# Fitting a minibinder to flavodoxin/ferredoxin oxidoreductase subunit gamma

The chosen site on flavodoxin/ferredoxin oxidoreductase subunit gamma posed a problem of mixed chemistry. Aromatic rings, prolines and a methionine lay beside lysines and exposed backbone, so a partner had to cover nonpolar surface while accommodating charges and hydrogen-bonding groups.

Target sequence (possibly one domain of the protein): MLNEIICAGFGGQGVLTAGKIIMYVAYKAEKKITWFPSYGNEMRGGSANCNVVVSDEKIANPCVKNPDILLGMNSVSVDKYESLMKKNGYMFVNESLVSKDRKYREDINVIRVPVTEIAQNLGNEKAANICMLGAMVKNLDLFTKEEFENGMCEYFENQGKGKFNSKNVEAFEAGYDYE

Starting 77-residue minibinder: MTKEEAKLAFKKFKKAFEEYIELNKGVKEPEEPFTSIIPKEIFDEYVDLLEKYEKEGYKVKVEPLAGEFFEVIISKQ

All structures and binding effects here were computational predictions, not experimental measurements. Each step altered the running best, the most favorable design up to that point.

## Step 1: Ile37

Once tyrosine was introduced in place of Ile37, the design became a far weaker binder in the prediction. From the binder's first strand, isoleucine had rested against target Lys20, Met23 and Trp35. The variant could not be placed reliably, but a long, hydroxyl-tipped ring plausibly overfilled a space suited to a compact hydrocarbon. Isoleucine stayed.

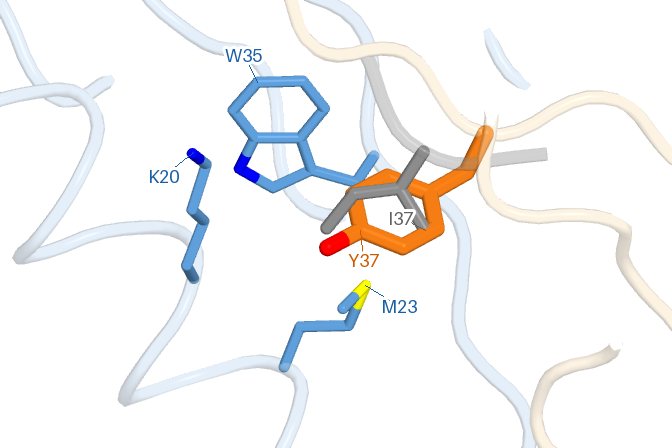
Tyrosine in place of Ile37 near target Lys20, Met23 and Trp35, with the old side chain gray, the new one orange and target residues blue. Each close-up shows one of several predicted models, with close polar atoms joined by dashes; the text follows the consensus of the predictions, so the two can differ.

## Step 2: Glu71

Between the running best and a variant with lysine in place of Glu71, the running best was the better predicted binder by far. This third-strand glutamate had formed a salt bridge with target Lys20. No dependable binding arrangement emerged for lysine, probably because attraction had become repulsion. The substitution was discarded.

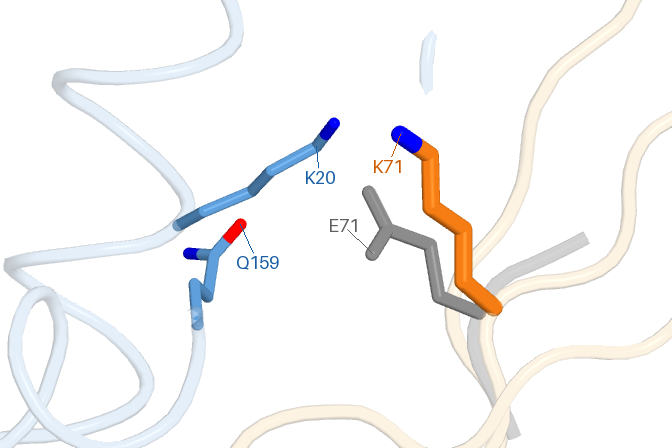
Lysine in place of Glu71, with target Lys20 and Gln159.

## Step 3: Thr35

Following substitution of isoleucine in place of Thr35, the target was predicted to be bound less well. The first-strand threonine had touched target Leu16, hydrogen-bonded to Lys20 and made a backbone hydrogen bond to Tyr39. Isoleucine is similarly branched but lacks a hydroxyl, which may explain the loss, although its position was uncertain. Threonine remained.

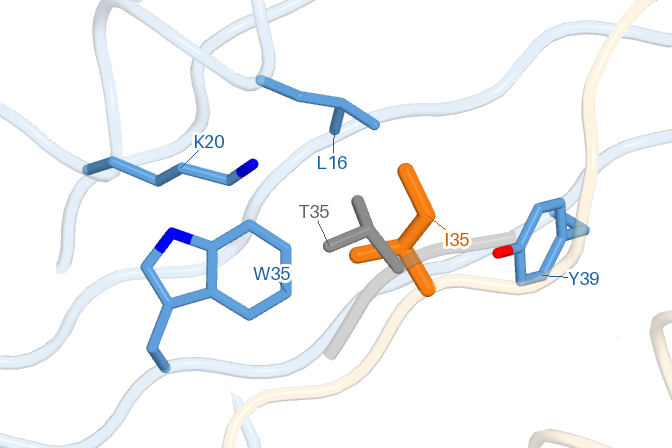
Isoleucine in place of Thr35, with target Leu16, Lys20, Trp35 and Tyr39.

## Step 4: Ala16

In the binder's first helix, glutamate in place of Ala16 greatly weakened predicted binding. Alanine's methyl group had lain against target Pro37. The variant gave no trustworthy complex; a larger, charged group presumably found neither room nor a polar partner there. Alanine was retained.

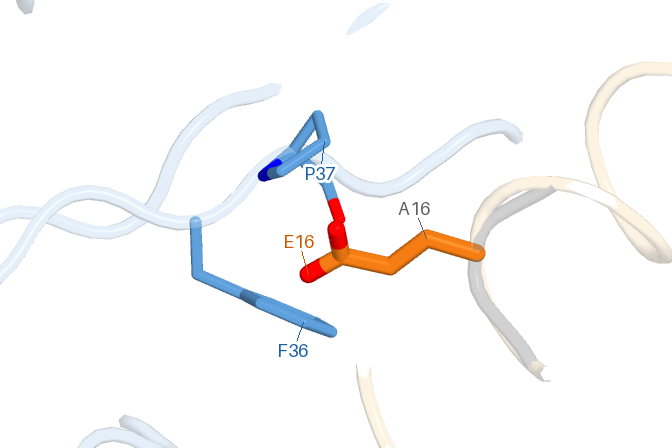
Glutamate in place of Ala16, laid onto the earlier design's pose, with target Phe36 and Pro37.

## Step 5: Glu19 and Glu32

With tryptophan in place of Glu19 and glutamine in place of Glu32, the modelled interaction lost strength against the running best. Glu19, in the first helix, had leaned on target Tyr39 and hydrogen-bonded to its backbone, while Glu32, in a loop, had bonded to the backbone of target Gly12. The variant's contacts were unresolved, and either substitution could have been responsible. Neither was kept.

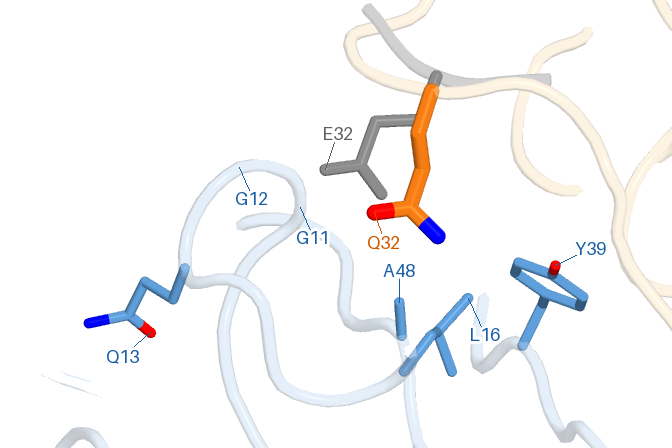
Glutamine in place of Glu32, laid onto the earlier design's pose, with target residues including Gly12, Leu16 and Tyr39.

## Step 6: Glu68

Once arginine was introduced in place of Glu68, the predicted binding became neither appreciably tighter nor weaker. The third-strand glutamate had both touched and hydrogen-bonded to target Tyr27; arginine only touched it. That bond apparently contributed little, and the running best stood.

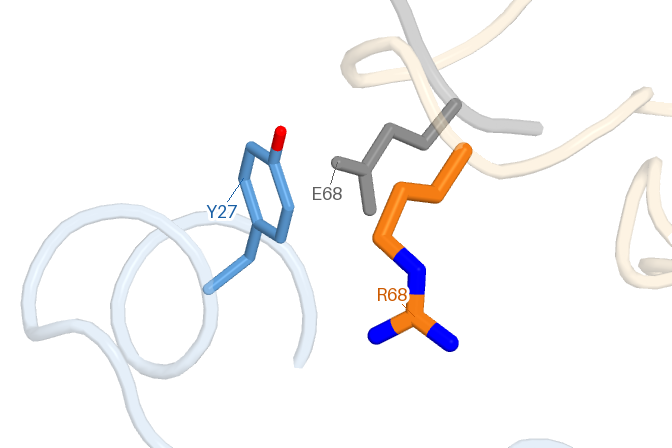
Arginine in place of Glu68, with target Tyr27.

## Step 7: Leu23

Of the running best and a variant with methionine in place of Leu23, the variant was by far the better predicted binder. From the first helix, leucine had met target Tyr39, Asn41 and Gly46. Methionine kept these contacts and added Gly40, its flexible, unbranched chain perhaps following the glycine-rich surface more closely.

Elsewhere, binder Phe69 reached the target's own Met23, and binder Glu68 lost its hydrogen bond to Tyr27. This variant became the running best.

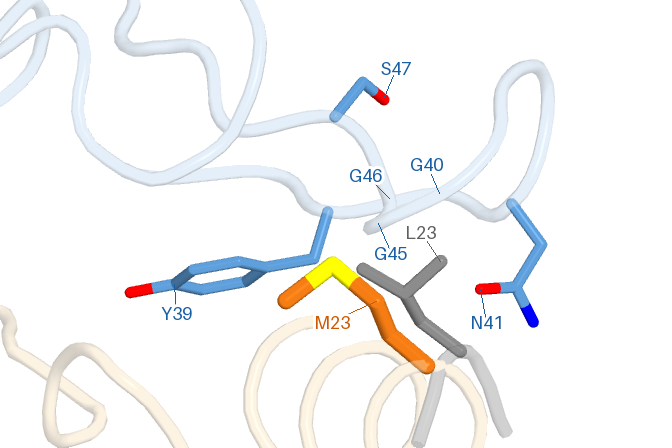
Methionine in place of Leu23, with target residues including Tyr39, Gly40, Asn41 and Gly46.

## Step 8: Glu19 and Phe69

Following substitution of phenylalanine in place of Glu19 and tyrosine in place of Phe69, the target was expected to be bound far less well. Phe69, in the third strand, had nestled against target Met23, Tyr27 and Ile33. An added hydroxyl might have suited those largely nonpolar neighbors poorly, and phenylalanine could not reproduce Glu19's hydrogen bond. With the structure in doubt and the effects inseparable, neither explanation was established. Both substitutions were dropped.

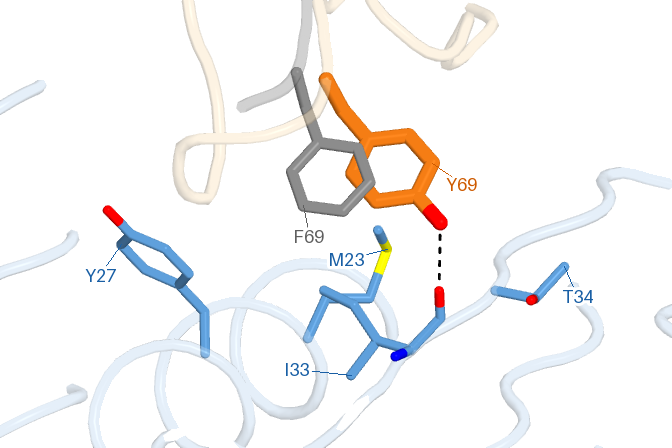
Tyrosine in place of Phe69, with target Met23, Tyr27, Ile33 and Thr34.

## Step 9: Glu68 and Phe69

In the third strand, lysine in place of Glu68 together with tryptophan in place of Phe69 left predicted binding about as it was. Lysine still lay against target Tyr27, and tryptophan touched target Met23 and Tyr27 but not Ile33. Binder Phe34 also lost contact with Pro37, and binder Leu65 with target Met23. The larger ring may have compensated, but the contacts did not show how. The pair was not adopted.

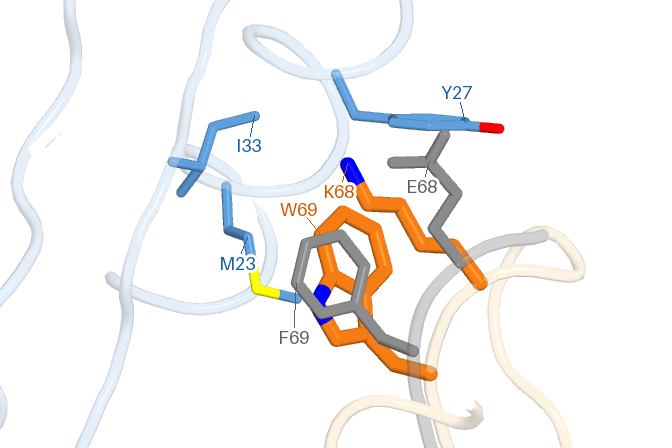
Tryptophan in place of Phe69 and lysine in place of Glu68, with target Met23, Tyr27 and Ile33.

## Step 10: Lys12

With methionine in place of Lys12, the modelled interaction gained strength over the running best. This first-helix lysine had touched only target Phe36, whereas methionine also reached Pro62 and Cys63. An uncharged chain of similar length probably settled more easily into this nonpolar patch. Met12 was carried forward.

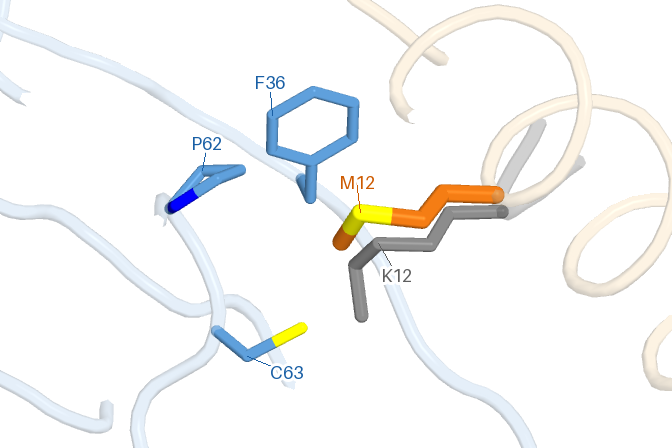
Methionine in place of Lys12, with target Phe36, Pro62 and Cys63.

## Step 11: Glu5 and Ala66

Once methionine was introduced in place of Glu5 and leucine in place of Ala66, the design became a tighter predicted binder. Position 5, early in the first helix, traded a salt bridge with target Lys58 for contacts with Ile59, Ala60 and Pro62. In a binder loop, leucine preserved alanine's contacts with target Tyr24 and Tyr27, including a backbone hydrogen bond to Tyr27.

Binder Glu68 regained its hydrogen bond, while binder Met23, Glu32 and Thr35 lost touch with target Ser47, Gly11 and Leu16, respectively. Greater nonpolar coverage plausibly explained the gain, though neither substitution could be credited alone. Both entered the running best.

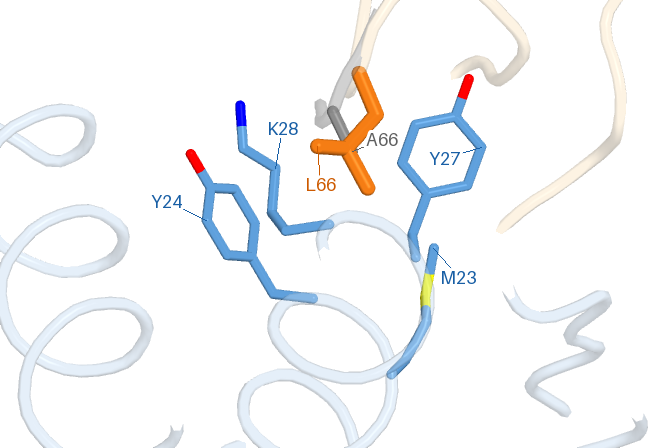
Leucine in place of Ala66, with target Met23, Tyr24, Tyr27 and Lys28.

## Step 12: Leu8 and Glu19

Between the running best and a variant with asparagine in place of Leu8 and tyrosine in place of Glu19, the prediction strongly favored the running best. Leucine, in the first helix, had covered target Pro62; the polar asparagine made no lasting contact. Tyrosine touched target Tyr39 but lost the hydrogen bond to its backbone.

Binder Met5 and Met12 also left Pro62, and Met5 left Ile59, although Glu32 and Thr35 picked up target Gly12 and Leu16, respectively. The loosened nonpolar cluster, the missing bond or both could have caused the decline. The pair was discarded.

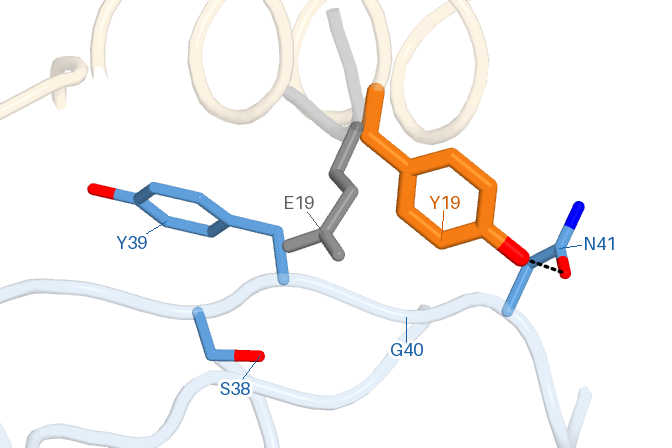
Tyrosine in place of Glu19, with target Ser38, Tyr39, Gly40 and Asn41.

## Step 13: Glu19

Following substitution of glutamine in place of Glu19, the target was predicted to be bound about as well as before. Glutamine preserved both the contact with target Tyr39 and the hydrogen bond to its backbone, and binder Met23 picked up Asn41. Shape and hydrogen bonding therefore seemed to matter more here than charge. Glutamate stayed.

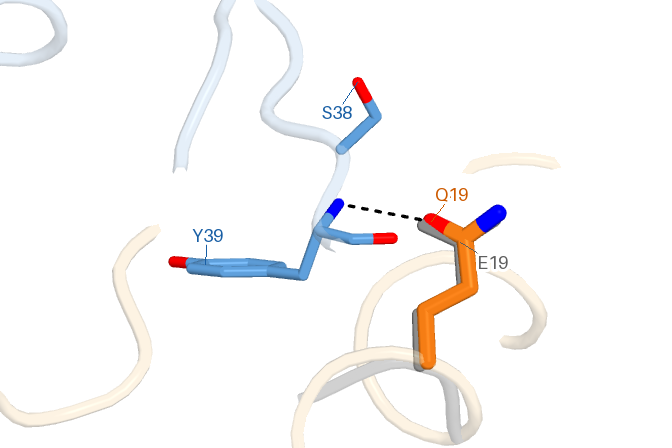
Glutamine in place of Glu19, with target Ser38 and Tyr39.

## Step 14: Glu68

Made alone, lysine in place of Glu68 left predicted binding essentially unchanged. It still touched target Tyr27, although both Glu68's hydrogen bond and Leu66's backbone bond to that residue disappeared. As with arginine, a long side chain beside the ring appeared sufficient. The running best stood.

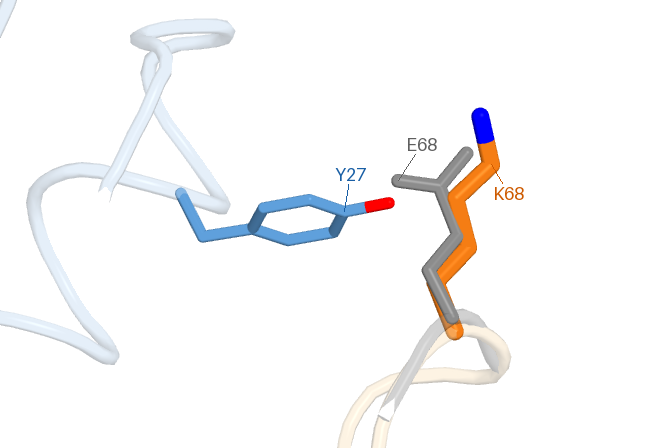
Lysine in place of Glu68, with target Tyr27.

## Step 15: Glu56

With glutamine in place of Glu56, the modelled interaction roughly kept the strength of the running best. Neither side chain, on the binder's second helix, made sustained contact with the target, so removing the charge presumably mattered little. The substitution was not retained.

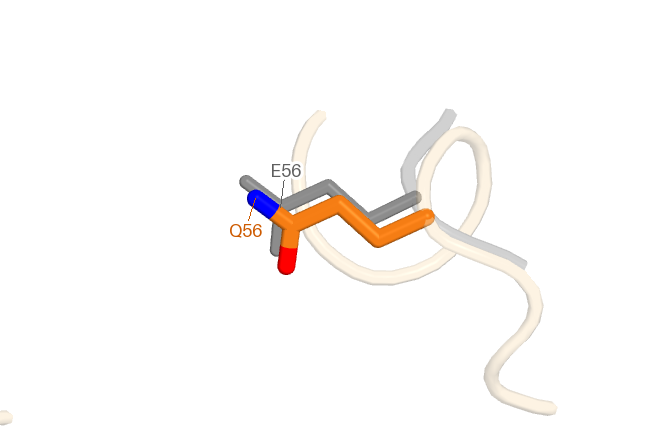
Glutamine in place of Glu56, with no target residue close enough to be drawn.

## What the predictions favored

The best design overall came from step 11 and carried Met5, Met12, Met23 and Leu66. It had a confidently modelled interface and was predicted to bind far better than the starting design.

Final sequence: MTKEMAKLAFKMFKKAFEEYIEMNKGVKEPEEPFTSIIPKEIFDEYVDLLEKYEKEGYKVKVEPLLGEFFEVIISKQ

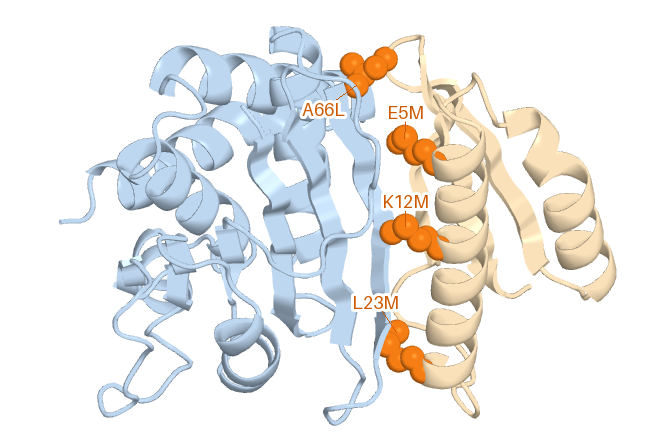
The whole final complex, with the target pale blue, the binder pale orange and side chains that differ from the start as orange spheres.

The predictions favored flexible nonpolar side chains along the binder's first helix: methionine at 23 against target Tyr39 and the neighboring glycines, and methionine at 12 against Phe36, Pro62 and Cys63. Met5 and Leu8 extended that cluster, and Leu66 covered target Tyr24 and Tyr27, though these positions were changed only in pairs. Compact residues suited binder positions 16 and 37, and an aromatic ring at 69 faced target Met23 and Tyr27.

Polar groups were favored where they had specific partners: binder Thr35 and Glu71 at target Lys20, and glutamate or glutamine at 19 for the Tyr39 backbone. Positions 56 and 68 tolerated changes of charge. The predictions argued against glutamate at 16, isoleucine at 35, tyrosine at 37 and lysine at 71. Aromatic residues at 19 also warranted caution, since every variant carrying one fared worse, though always alongside a second substitution.